The surface of Paenibacillus thioredoxin covered by this antibody Fv centres on the C-terminal helix and the acidic tail that follows it, and extends onto the end of a neighbouring helix and nearby strands and loops. All structures here are computed, and every verdict on binding is a prediction drawn from a modelled interface, not a measurement.

Target sequence: MAIQHATDQNFNQLVQGNGVTVVNFWASWCGPCRMYAPILEAFANEAEGKVSVIKVNVDENPVTSAQYSIMSIPSTLIFQNSTLKYKETGILPARTLRTLVTGEAE

Starting design: VH: QVQLVQSGAEVKKPGASVKVSCKASGYTLDYSYMHWVRQAPGQGLEWMGRIFPGDGRTKYAPRLQDRVTMTRDTSTSTVYMELSSLRSEDTAVYYCARLVTVIDPGMAVWGQGTTVTVSS VL: DVVMTQSPLSLPVTLGQPASISCKSSQSLLSRIRGNALNWFQQRPGQSPRRLIYKASDRASGVPDRFSGSGSGTDFTLKISRVEAEDVGVYYCMQSLHLPLTFGQGTRLEIK

Residues are numbered sequentially along each chain, not by an antibody scheme, and binder residues are labelled heavy or light. Each candidate is built on the best design so far, called the reference, and compared with it.

## Candidate 1: heavy I103Y

Heavy Ile103, in CDR-H3, rests against target Val20 and Gln80. Its replacement by tyrosine is predicted to be neutral, and the reference stands. The ring reaches target Ile78, Lys85, Tyr86 and Leu100 and hydrogen-bonds to the Leu100 backbone, apparently trading one patch for another of similar value.

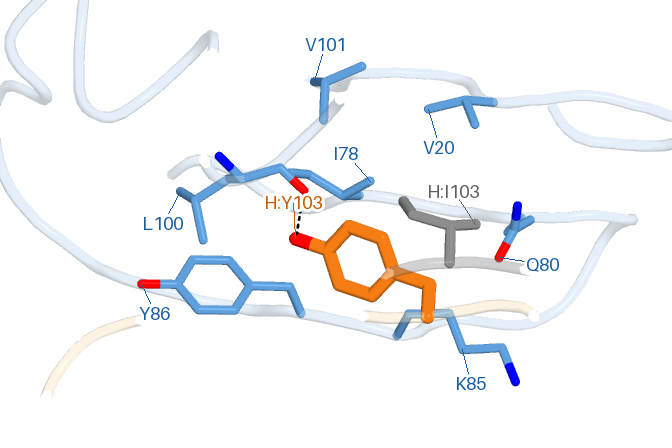
Heavy I103Y near target Val20, Gln80, Tyr86 and Leu100, with the old side chain gray, the new one orange and target residues blue. These views use one predicted model apiece and draw its polar contacts as dashes; the text counts only contacts that most of the models share.

## Candidate 2: heavy H35S

Heavy His35, in CDR-H1, lies against target Glu104 in the tail and hydrogen-bonds to it. With serine here, the candidate ranks worse. Its placement on the target is uncertain, but serine is probably too short to reach the carboxylate.

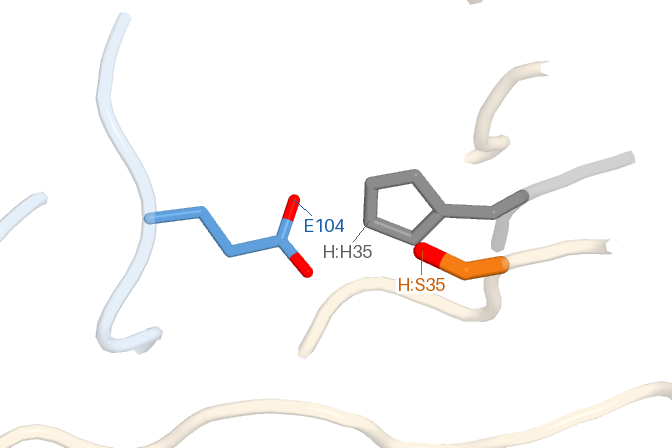
Heavy H35S beside target Glu104.

## Candidate 3: heavy T28R

Heavy Thr28, in CDR-H1, makes no consistent contact with the target. Arginine is predicted to diminish binding greatly. No reliable bound arrangement emerges, and the contacts do not explain the loss.

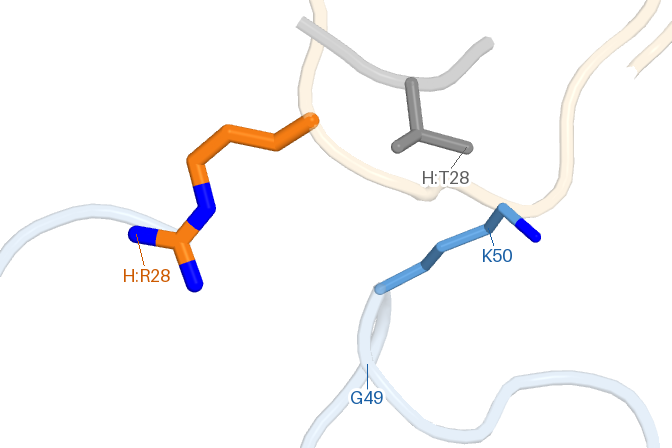
Heavy T28R, overlaid on the reference pose, near target Gly49 and Lys50.

## Candidate 4: heavy Y31W + H35T

Heavy Tyr31, in CDR-H1, nestles between two target helices, among Phe43, Glu46, Ala47, Lys50, Val51, Arg98, Val101 and Thr102, and hydrogen-bonds to Glu46. Heavy His35 bonds to target Glu104. The double replacement ranks far worse and cannot be positioned with confidence. Tryptophan may fit the pocket poorly and threonine may fall short of the glutamate, but their effects cannot be separated.

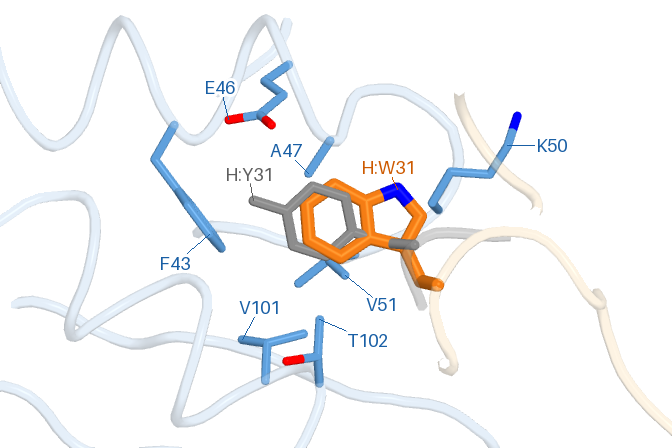
Heavy Y31W among target Phe43, Glu46, Val51 and Val101.

## Candidate 5: heavy D30A

Heavy Asp30, in CDR-H1, only grazes target Lys50. Alanine is predicted to be deleterious, and the bound geometry is unresolved. Opposite charges attract without close packing, so the aspartate may contribute more than its light contact suggests.

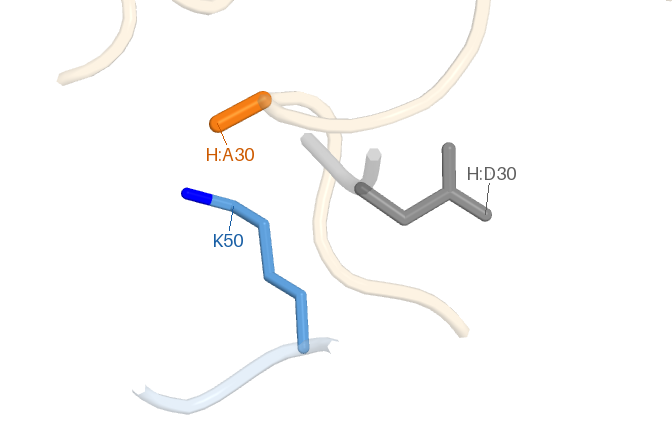
Heavy D30A, overlaid on the reference pose, beside target Lys50.

## Candidate 6: light L101Y

Light Leu101, in CDR-L3, has no lasting contact with the target. Tyrosine is predicted to boost binding, and this candidate becomes the reference. The new residue lies against target Ala105 and hydrogen-bonds to its backbone and to Glu104. A longer side chain with a polar tip seems to suit the tail, outweighing losses that include the salt bridge from heavy Arg57 to target Glu106.

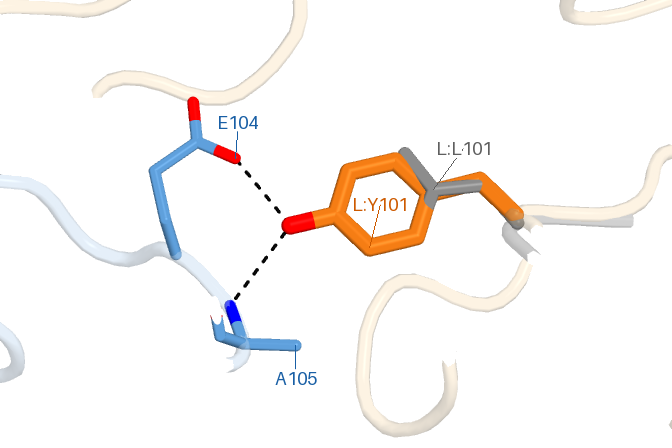
Light L101Y with target Glu104 and Ala105.

## Candidate 7: heavy P105E + light Y101F

Heavy Pro105, in CDR-H3, brushes target Gln80, while light Tyr101 bonds to target Glu104 and Ala105. Replacing both yields a candidate that ranks worse. The glutamate merely skims target Asn81, and the phenylalanine touches Glu104 without hydrogen bonds. The missing hydroxyl is a plausible cause, although removing proline may also loosen the heavy loop.

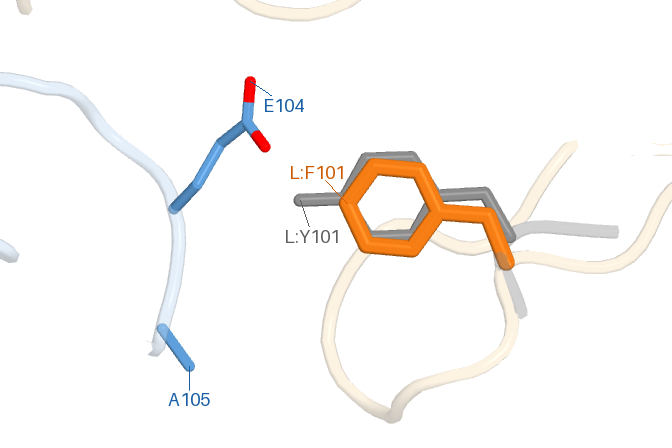
Light Y101F with target Glu104 and Ala105.

## Candidate 8: heavy Y31H + D104T

Heavy Tyr31 fills the pocket between the target helices, whereas heavy Asp104, in CDR-H3, has only marginal contact with target Gln80. Together the replacements are predicted to be strongly deleterious. No dependable pose results. The smaller, more polar histidine may underfill the pocket, though the threonine could share responsibility.

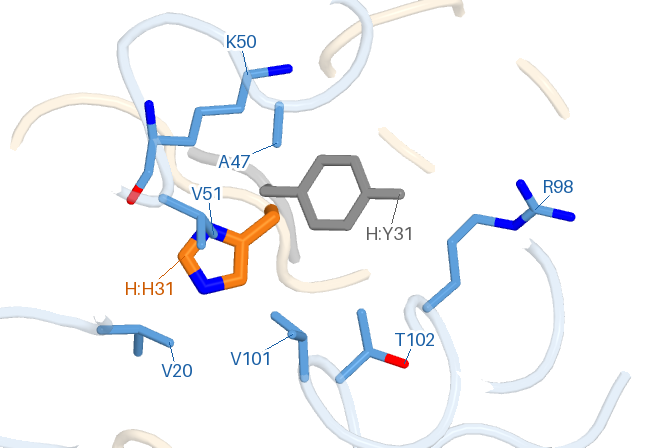
Heavy Y31H near target Ala47, Lys50, Val51 and Val101.

## Candidate 9: heavy Y33H + T101S

Heavy Tyr33, in CDR-H1, covers target Thr102 and Glu104, and heavy Thr101, in CDR-H3, just reaches target Thr102. This pair is predicted to diminish binding. Histidine stays against target Glu104 and adds a hydrogen bond to it but leaves Thr102, while serine remains peripheral. The bond may not repay the lost packing, although neither replacement is tested alone.

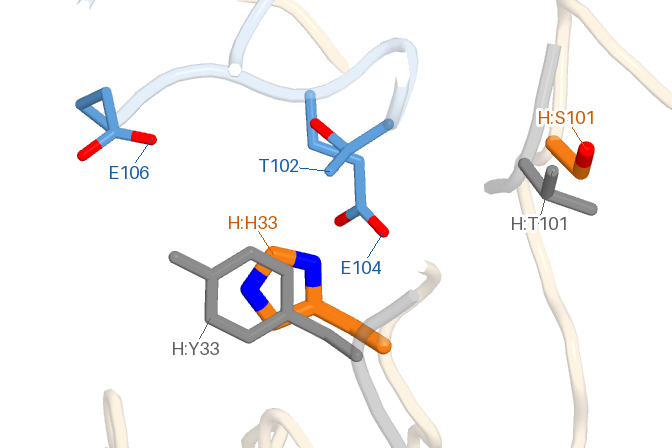
Heavy Y33H + T101S with target Thr102, Glu104 and Glu106.

## Candidate 10: heavy I103Y

With light Tyr101 in place, heavy Ile103 contacts target Val20, Gln80 and Val101, and its backbone bonds to Gln80. The tyrosine candidate ranks about level with the reference and is not kept. It preserves that bond and exchanges target Val20 for Ile78, Lys85 and Leu100, so broader packing appears to bring no net gain.

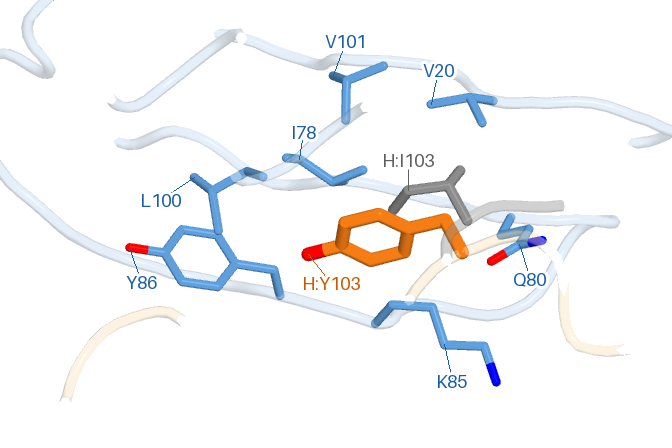
Heavy I103Y among target Val20, Ile78, Gln80, Lys85 and Leu100.

## Candidate 11: heavy Y31Q

Heavy Tyr31 sets its ring against target Phe43, Val51 and Val101 while bonding to Glu46. Glutamine ranks far worse, and the complex is poorly defined. This single replacement shows that the position matters in its own right. An amide can form hydrogen bonds but presumably cannot reproduce the ring's packing.

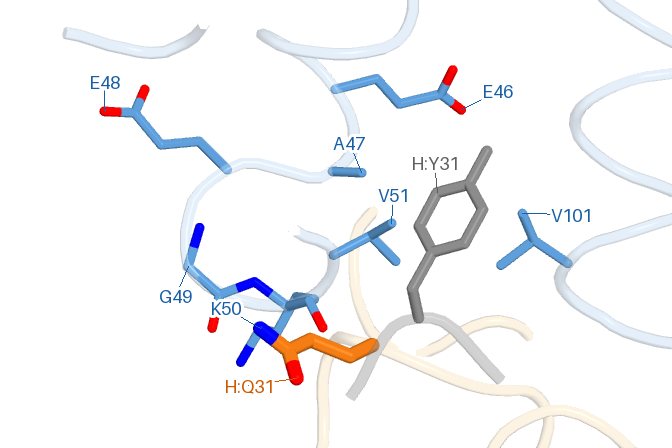
Heavy Y31Q, overlaid on the reference pose, near target Glu46, Lys50, Val51 and Val101.

## Candidate 12: heavy R57D + V100R

Heavy Arg57, in CDR-H2, forms a salt bridge with target Glu46 but sits near the like-charged Arg98. Heavy Val100, in CDR-H3, leans on target Glu104. The combination is predicted to be beneficial, and both replacements enter the reference.

Heavy Arg100 lies along target Gly103 and Glu104 and hydrogen-bonds to the backbone of Thr102 and Gly103, where the helix ends and free carbonyls should welcome a positive donor. Heavy Asp57 scarcely contacts target Arg98, but that arginine gains a salt bridge with heavy Asp55 and packing from heavy Tyr33 and Phe52. Heavy Arg50 loses its salt bridge to target Glu104. Better charge matching is a likely reason for the gain, which cannot be assigned to either replacement alone.

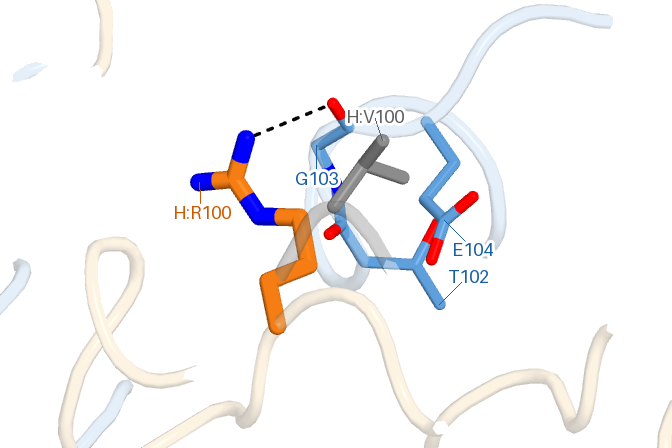
Heavy V100R with target Thr102, Gly103 and Glu104, the earlier binder overlaid on the new pose.

## Candidate 13: heavy I103Y

In this reference, heavy Ile103 meets the target through a hydrogen bond from its own backbone to Asn81. Tyrosine is predicted to leave binding essentially unchanged and is not carried forward. The bond persists, and the ring settles on target Asn18 and Gly19. Its shifting partners suggest a permissive position without a fixed pocket.

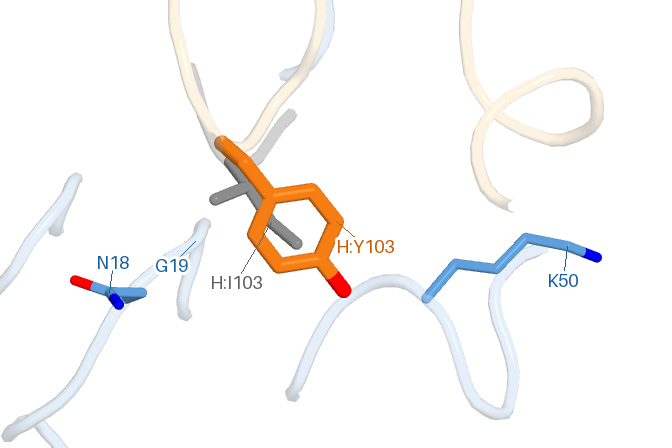
Heavy I103Y near target Asn18, Gly19 and Lys50.

## Candidate 14: light Y101R

Light Tyr101 rests on target Ala105 and bonds to its backbone and to Glu104. Arginine is predicted to diminish binding sharply. Only the backbone bond survives, and heavy Arg50 and light Leu99 also lose their hold on target Ala105. Although the tail is acidic, positive charge seems no substitute here for a hydroxyl held on a rigid ring.

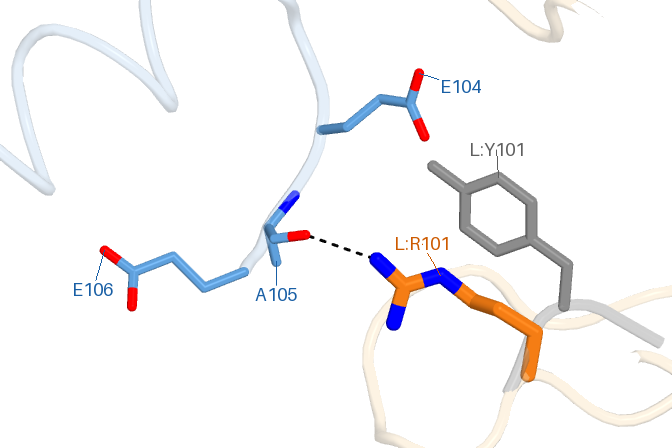
Light Y101R with target Glu104, Ala105 and Glu106.

## Candidate 15: heavy Y31V

Heavy Tyr31 still occupies the pocket lined by target Phe43, Ala47, Val51 and Val101, bonding to Glu46. Valine is predicted to be highly deleterious and gives no trustworthy placement. A short, branched side chain probably cannot fill the space, and it offers the glutamate no hydrogen bond.

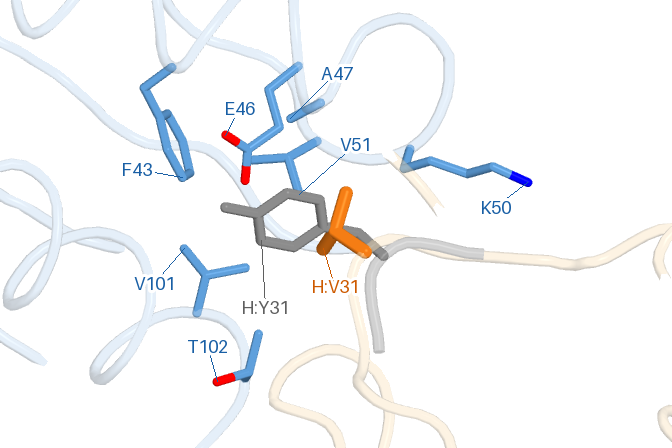
Heavy Y31V among target Phe43, Glu46, Val51 and Val101.

## Candidate 16: heavy V102Y

Heavy Val102, in CDR-H3, fits against target Gly19, Val20 and Val51, with its backbone bonded to Gln80. With tyrosine, the candidate ranks far worse. The ring lies instead on target Tyr86, Val101 and Gly103, and heavy Arg100 loses its contacts with target Gly103 and Glu104. The added bulk likely displaces the loop.

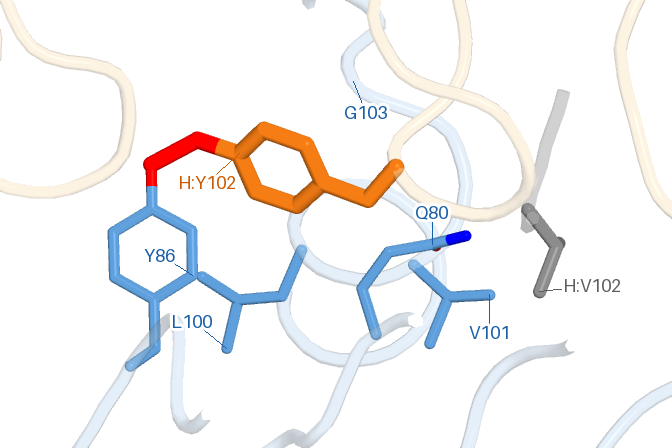
Heavy V102Y near target Tyr86, Val101 and Gly103, the earlier binder overlaid on the new pose.

## Candidate 17: heavy L29N

Heavy Leu29, in CDR-H1, makes glancing contact with target Lys50. The asparagine candidate ranks better and becomes the reference. The new residue packs against that lysine, and farther away heavy Asp57 gains a salt bridge with target Arg98, while some CDR-H3 contacts with target Gln80 lapse. A polar residue may suit this charged rim, or the benefit may come indirectly from a small shift in pose.

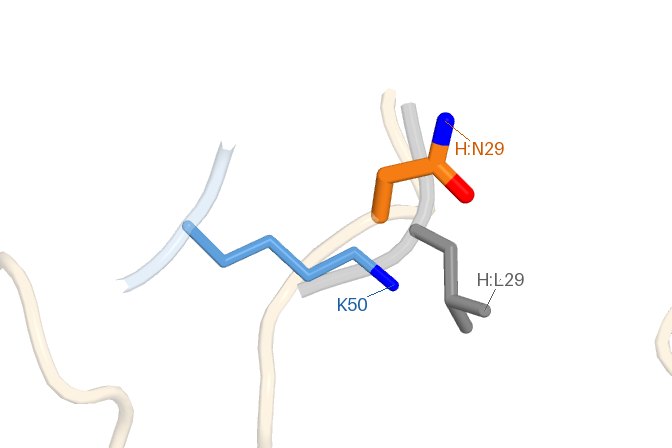
Heavy L29N beside target Lys50.

## Candidate 18: heavy P105Y + light L99M

Heavy Pro105 lightly touches target Gln80 and Asn81, and light Leu99, in CDR-L3, rests on target Ala105. The two replacements are predicted to be deleterious and are set aside. Methionine keeps the leucine's contact. Tyrosine reaches target Gly19, Val20 and Gln80 and bonds to the Val101 backbone, and heavy Asp104 pairs with target Lys85. However, heavy Asp57 loses its salt bridge to target Arg98 and heavy Arg100 its packing against the tail, which may cost more than the additions return.

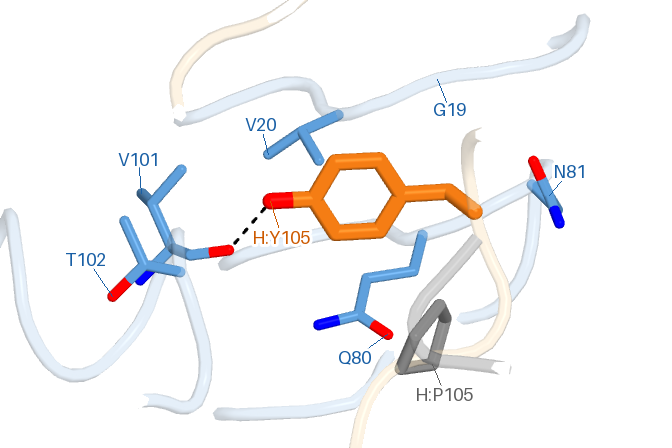
Heavy P105Y near target Gly19, Val20, Gln80 and Val101, the earlier binder overlaid on the new pose.

## The resulting interface

The best design overall is candidate 17, which carries heavy L29N + R57D + V100R and light L101Y. It ranks far better than the start, and its interface is predicted with moderate confidence.

Final design: VH: QVQLVQSGAEVKKPGASVKVSCKASGYTNDYSYMHWVRQAPGQGLEWMGRIFPGDGDTKYAPRLQDRVTMTRDTSTSTVYMELSSLRSEDTAVYYCARLRTVIDPGMAVWGQGTTVTVSS VL: DVVMTQSPLSLPVTLGQPASISCKSSQSLLSRIRGNALNWFQQRPGQSPRRLIYKASDRASGVPDRFSGSGSGTDFTLKISRVEAEDVGVYYCMQSLHLPYTFGQGTRLEIK

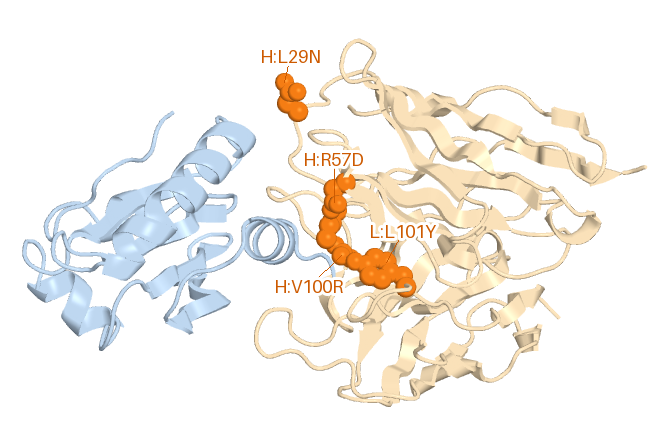
The whole final complex, with the target pale blue, the binder pale orange and side chains that differ from the start as orange spheres.

The predictions favor a binder that fills the pocket between the target's helices while holding its tail. The pocket calls for tyrosine at heavy position 31, apparently for both its ring and its bond to target Glu46; every candidate lacking it ranks far worse. Along target Gly103 to Ala105, the preference is for well-placed hydrogen-bond donors, namely heavy His35, heavy Arg100 and light Tyr101, with heavy Tyr33 packed alongside. Target Arg95 and Arg98 are matched by the acidic pair of heavy Asp55 and Asp57, although the latter is tested only together with heavy Arg100.

Near target Lys50, the predictions favor heavy Asn29 and Asp30. Heavy position 102 appears to need a compact side chain such as valine, whereas heavy 103 accepts isoleucine or tyrosine equally. They disfavor arginine at heavy 28 or light 101, shortening heavy His35, and added CDR-H3 bulk that wins new contacts at the expense of heavy Arg100's hold on the tail.